# Fitting a nanobody to an MqsA family antitoxin

How does a binder grip a surface made of exposed backbone, charged side chains and only a little hydrophobic area? That is the problem posed by this site on a type II toxin-antitoxin system MqsA family antitoxin from Chloroflexota, where strands lie beside cysteine-bearing loops.

Target: MKCLYCGGALKRGKTSYTVNRKGYHLIIDEVPAWICEQCGEVMFDESVIEAIQEIIREVDSRVEVLAPAFA

Starting nanobody: QVQLVESGGGSVQAGGSLRLSCAASGSSSTPAVMGWYRQAPGKQRELVAAIPIDGTPHYADFVKGRFTISRDNAKNTVYLQMNSLKPEDTAVYYCKAVVADEDDGDLLYVYWGQGTQVTVSS

The predicted pose of the binder on its target:
Amino acid sequence: MKCLYCGGALKRGKTSYTVNRKGYHLIIDEVPAWICEQCGEVMFDESVIEAIQEIIREVDSRVEVLAPAFA
Amino acid sequence: QVQLVESGGGSVQAGGSLRLSCAASGSSSTPAVMGWYRQAPGKQRELVAAIPIDGTPHYADFVKGRFTISRDNAKNTVYLQMNSLKPEDTAVYYCKAVVADEDDGDLLYVYWGQGTQVTVSS
Repeated sequence: MKCLYCGGALKRGKTSYTVNRKGYHLIIDEVPAWICEQCGEVMFDESVIEAIQEIIREVDSRVEVLAPAFA
Repeated sequence: QVQLVESGGGSVQAGGSLRLSCAASGSSSTPAVMGWYRQAPGKQRELVAAIPIDGTPHYADFVKGRFTISRDNAKNTVYLQMNSLKPEDTAVYYCKAVVADEDDGDLLYVYWGQGTQVTVSS
């Protein structure tokens, strides 16, 4: 698989993934990724994206309990 | 535990210049790639420039000709010379380093700096 940005070779690696949403900021460390050895661009497998989205859904649910509600 | 320390951000008028620096510490090896990204409010973080260990730079199409990336491998430091700055260049600029695992050279790790603000007034 080649880098979509520069055409360079991809290697397996890990990166932090930052989520910035209303009510919280989340950093997920050591997320598995494909990383371009030429330009450093990061790509994620679909299964990794799905896992991150599940985490976000769980955190969103928990943060809603903490957020003020309109009466 | 690689740490990235950015410097050189600030405010300038349109047409001005700034030079960003970022030093990587805590790495036993020279980073395979160093680079700069930026994020303006409400936008996704985007690549500005990257430079692998062999020194061949890669630029985003929108900054080619105005910005120059360079690195000093002995100091694990990357620089971004930004000339002819425009108001649309206003963003937080983040340093990035890609470091190979000491035990498995085919495994890469990405590290980010905390960011430095660049503001270009019209």

All structures and outcomes here are computed predictions about the interface, not measurements. Residues are numbered sequentially along each chain, not by an antibody scheme.

At the start, the binder's CDR3 pairs with the backbone of target R12 and K14, while CDR1 and CDR2 meet the target's E37–C39 loop. Each mutant is compared with its parent, the best design so far.

## 1. V33->G

Binder V33, in CDR1, rests against target E37, Q38, C39 and G40. With glycine there, predicted affinity is lower. The model cannot place this mutant confidently, but removing the side chain probably leaves a gap against the loop.

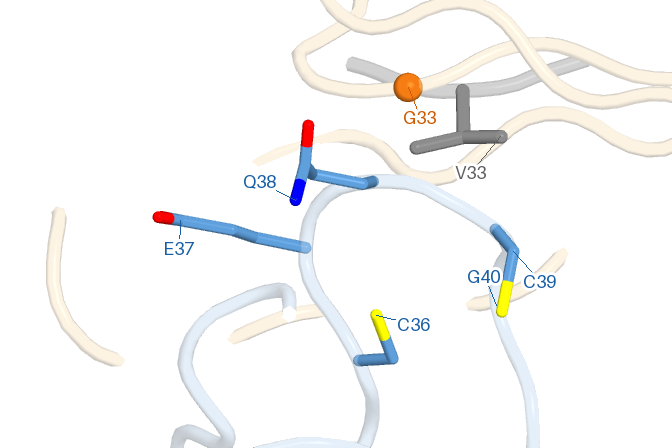
V33->G, with the old side chain in gray, the new residue in orange and target C36 through G40 in blue. Dashes in these pictures mark polar contacts in a single prediction; some don't hold up in repeat predictions, and the text doesn't count them.

## 2. L107->D and L108->V

In CDR3, L107 touches target R12 and G13, while L108 lies against K11 and I35 and makes backbone hydrogen bonds with R12 and K14. By the model, the double mutant is less likely to bind. No reliable pose emerges. Lost packing is a plausible cause, though neither mutation can be singled out.

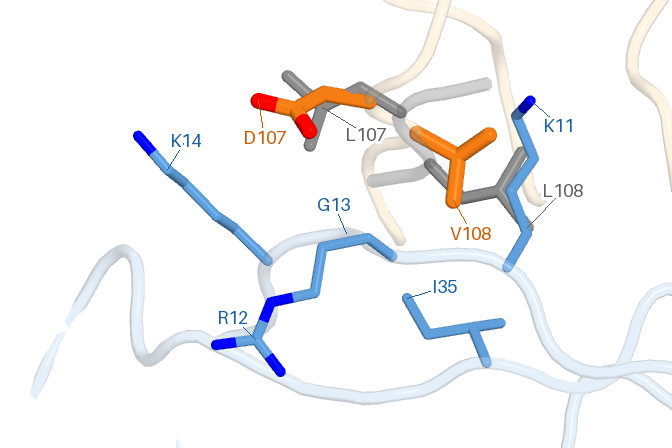
L107->D and L108->V beside target K11 through K14 and I35.

## 3. D106->K and L107->Y

Binder D106 forms a salt bridge with target K11, and L107 covers target R12 and G13. Predicted affinity is about unchanged, and the parent stays. K106 only grazes K11 and R12, while Y107 keeps the leucine's contacts. The aromatic ring may offset the lost salt bridge, but the pair leaves that unresolved.

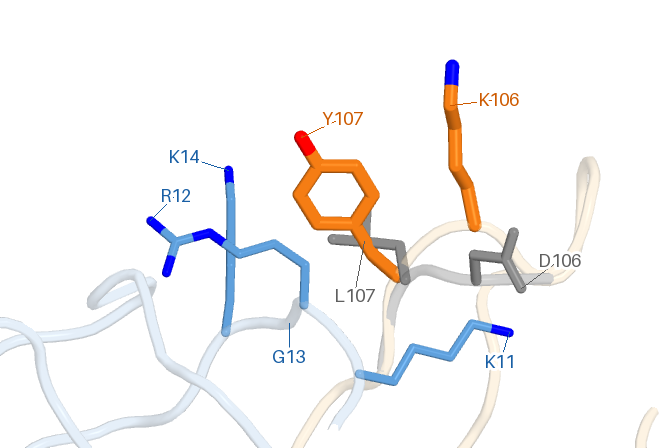
D106->K and L107->Y with target K11 through K14.

## 4. D106->P and L108->F

This mutant replaces both the aspartate paired with target K11 and the leucine lying on target K11 and I35. Predicted affinity falls, and the complex is too uncertain for contacts to be read. Proline removes a charge and restricts the backbone, while phenylalanine needs more room; either could be responsible.

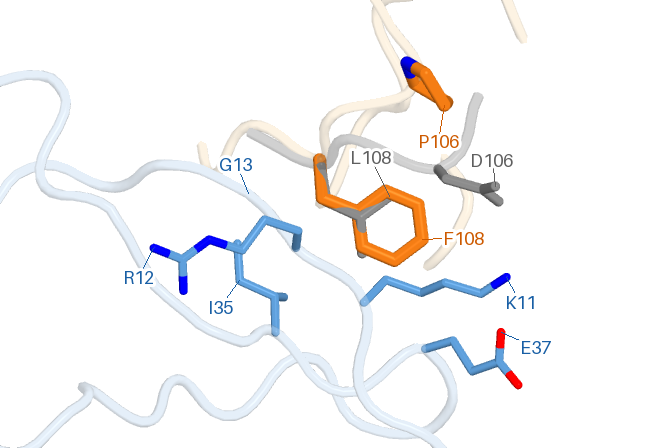
D106->P and L108->F near target K11, R12, G13, I35 and E37.

## 5. D106->R

Here binder D106, the partner of target K11, changes alone. The model finds binding less likely and settles on no dependable pose. Arginine puts a positive charge near the lysine, so an attraction presumably becomes a repulsion.

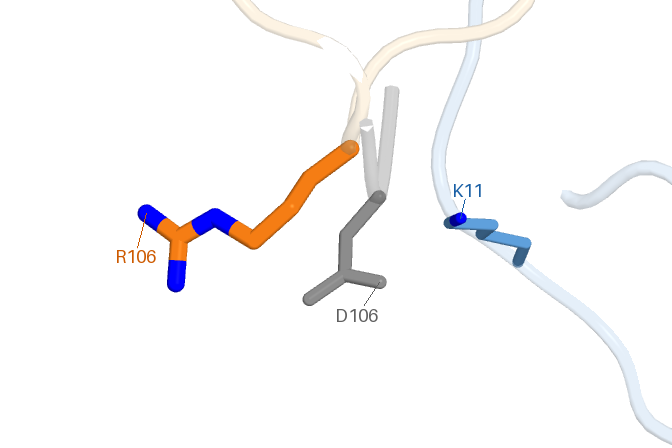
D106->R beside target K11.

## 6. Y59->E

Binder Y59, in CDR2, has no consistent contact with the target. Glutamate leaves predicted affinity much the same and is not kept. It makes no steady contact either, which probably explains why so different a side chain matters so little.

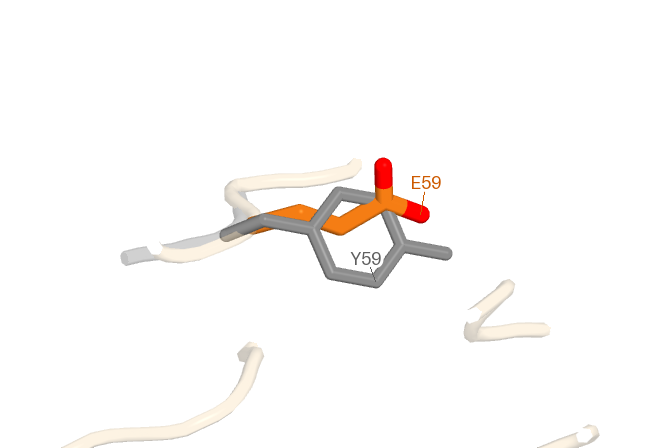
Y59->E, with no target residue close enough to draw.

## 7. V33->H

Histidine replaces the CDR1 valine that sits against target E37 through G40. This mutant is less likely to bind, by the model. Its placement is uncertain, but a larger, more polar ring may fit poorly in the valine's space.

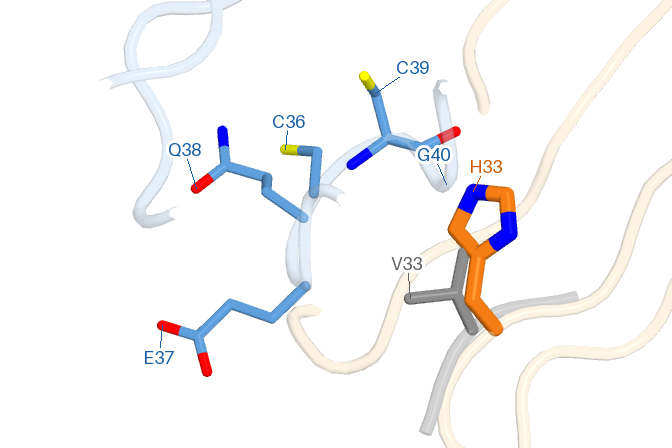
V33->H with target C36 through G40.

## 8. Y109->E

Binder Y109, in CDR3, leans on target K14. Predicted affinity is far higher with glutamate, and this mutant becomes the parent. E109 only brushes K14, and binder L107 loses contact with target G13, so the contacts alone do not explain the gain. One possibility is longer-range attraction to the positively charged target strand carrying K11, R12 and K14.

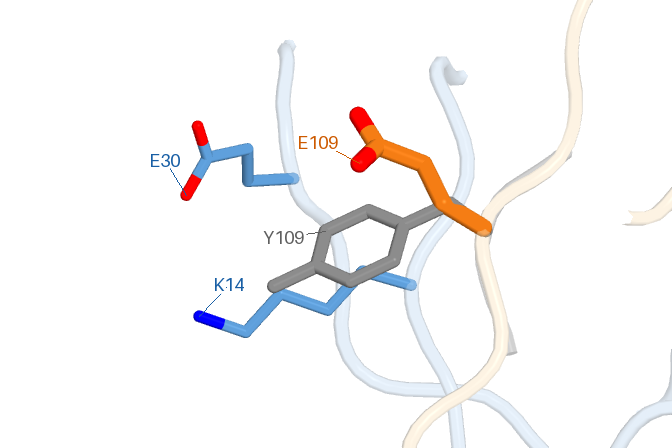
Y109->E near target K14 and E30.

## 9. P52->V

Binder P52, in CDR2, sits against target Q38. Valine makes predicted affinity far lower. With no trustworthy pose, the cause is uncertain, although valine's branching close to the backbone might crowd this spot or reshape CDR2.

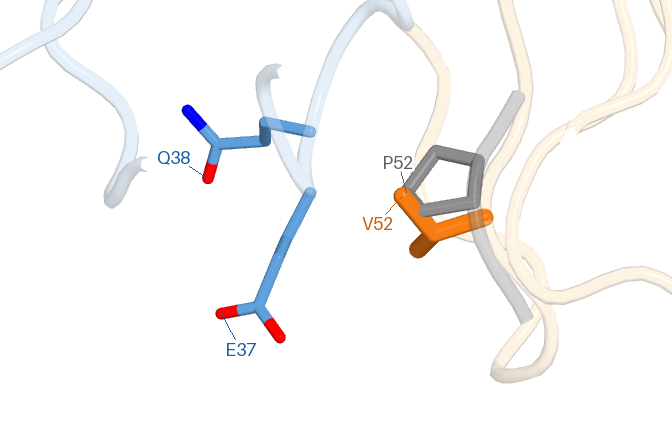
P52->V beside target E37 and Q38.

## 10. K96->Q

Binder K96, at the base of CDR3, donates a hydrogen bond to the backbone of target G40. The mutant has lower predicted affinity. Q96 keeps that bond and also presses against G40. Binder Y37 trades its original hydrogen bond with target E41 for bonds to the G40 and E41 backbone, binder W112 gains one to target T15, and binder V33 loses contact with G40. The rearrangement, or the loss of positive charge near E41, may outweigh the added bonds.

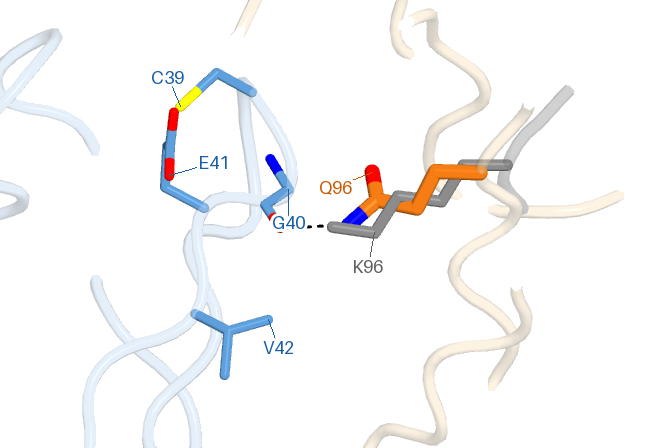
K96->Q with target C39, G40, E41 and V42.

## 11. G105->P and L107->F

In the parent's CDR3, G105 has no steady target contact and L107 rests only on target R12. Predicted affinity rises, and both mutations are carried forward. F107 spreads across R12, G13 and K14, while P105 just reaches K11. The broad ring probably covers the strand better, and proline may stiffen the loop, but their shares cannot be separated.

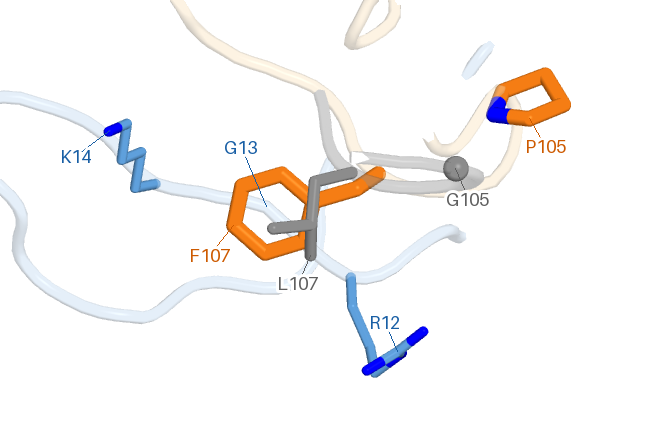
G105->P and L107->F beside target R12, G13 and K14.

## 12. P52->S

The CDR2 proline against target Q38 now becomes serine. The modelled likelihood of binding hardly moves, so proline stays. S52 still meets Q38; binder H58 loses its contact there, and binder L108 gains one with target E37. Although the parent differs from that of mutant 9, this suggests that valine's shape was more troublesome than the loss of proline.

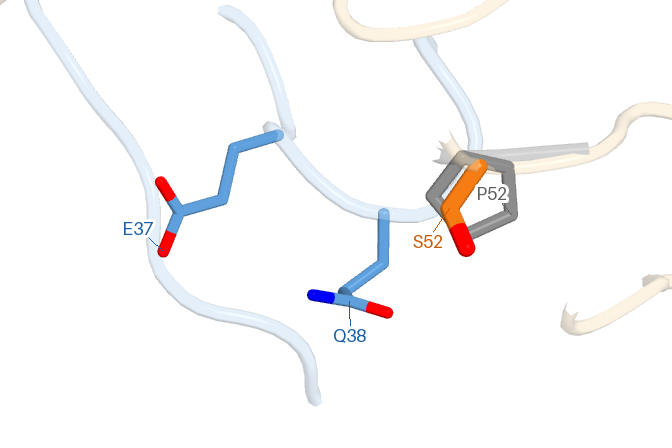
P52->S near target E37 and Q38.

## 13. F107->N

Binder F107 lies across target R12, G13 and K14. With asparagine, the model rates binding far less likely. N107 reaches only R12. Glycine leaves the target backbone exposed at G13, and a small polar side chain probably cannot cover it as a ring does.

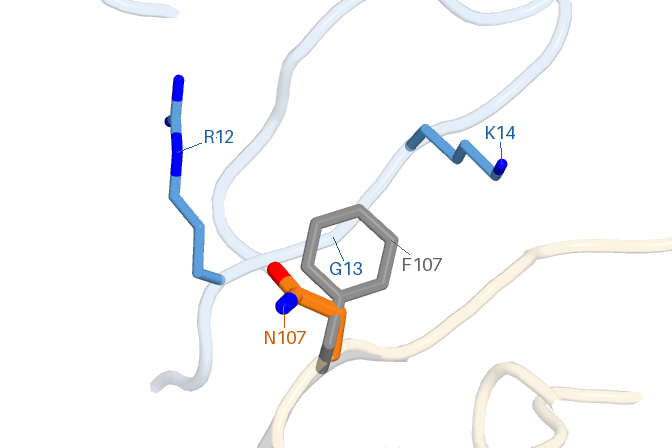
F107->N with target R12, G13 and K14.

## 14. V110->D

Binder V110 makes a backbone hydrogen bond with target K14 and nestles against T15 and I35. Aspartate gives higher predicted affinity, making this the new parent. D110 hydrogen-bonds to T15, and the valine's packing and backbone bond disappear. The new bond, along with more negative charge near the basic strand, may more than repay those losses.

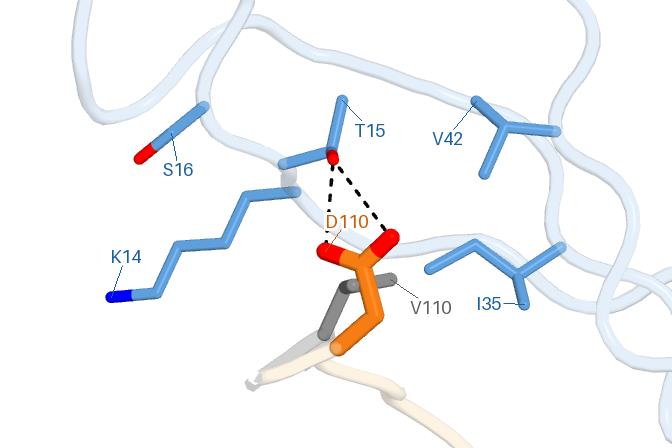
V110->D among target K14, T15, S16, I35 and V42.

## 15. I51->V

Binder I51, in CDR2, makes only glancing contact with target Q38. Predicted affinity is essentially level, and the parent is retained. V51 touches Q38 just as lightly, so trimming this side chain seems to matter little to the interface.

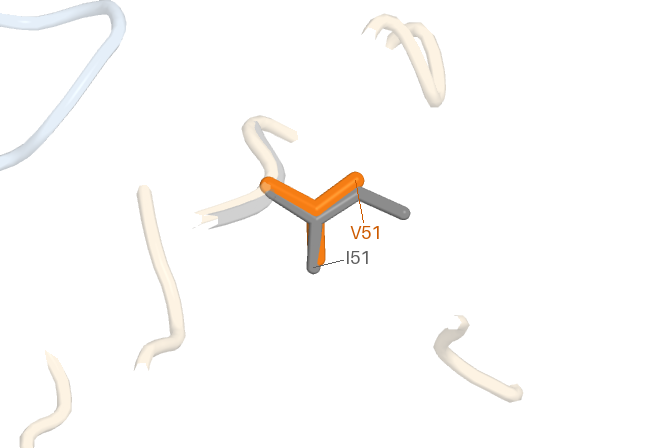
I51->V, with no target residue near enough to show.

## 16. V33->Y

Tyrosine takes the place of the binder valine facing target E37 through G40. Predicted affinity drops sharply. Y33 contacts Q38, C39 and G40 and hydrogen-bonds to the C39 backbone, but no longer meets E37. Binder framework residues Y37 and L47 also lose their hold on target E41, suggesting that the bulky ring pushes the neighbouring surfaces apart.

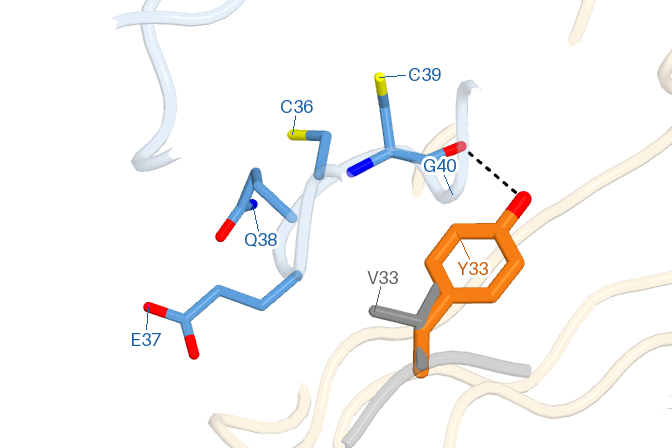
V33->Y beside target C36 through G40.

## What this target wants from a binder

The best design is mutant 14, which carries G105->P, L107->F, Y109->E and V110->D. Its predicted affinity is far higher than that of the start. Its interface is modelled with confidence, and in it binder E109 forms a salt bridge with target K14.

Final nanobody: QVQLVESGGGSVQAGGSLRLSCAASGSSSTPAVMGWYRQAPGKQRELVAAIPIDGTPHYADFVKGRFTISRDNAKNTVYLQMNSLKPEDTAVYYCKAVVADEDDPDFLEDYWGQGTQVTVSS

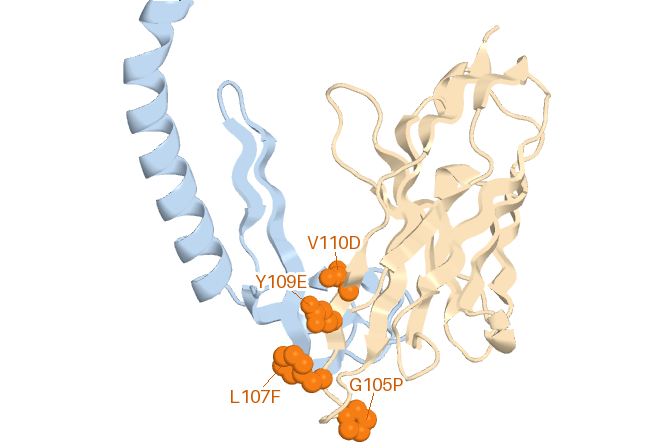
The final complex, with the target in pale blue, the binder in pale orange and side chains that differ from the start as orange spheres.

Along the target's basic strand, the predictions favor a CDR3 that combines acidic and hydrophobic side chains. Binder D106 and E109 pair with target K11 and K14, and D110 bonds to T15. Between them, an aromatic ring at binder position 107 covers R12 through K14, while L108 supplies backbone pairing and, with binder V98, contacts target I35.

Around the target's E37–E41 stretch, the predictions favor keeping the original fit: a compact valine at binder position 33, proline or serine at 52, and lysine at 96 bonding to target G40. Binder A50 and H58 against C39, and Y37 and L47 against E41, complete this patch, though no mutant tests them.

The predictions argue against glycine or a bulky ring at binder position 33, valine at 52, glutamine at 96, arginine at 106 and a small polar residue at 107. They also caution against adding a hydrogen bond at the expense of the contacts around it.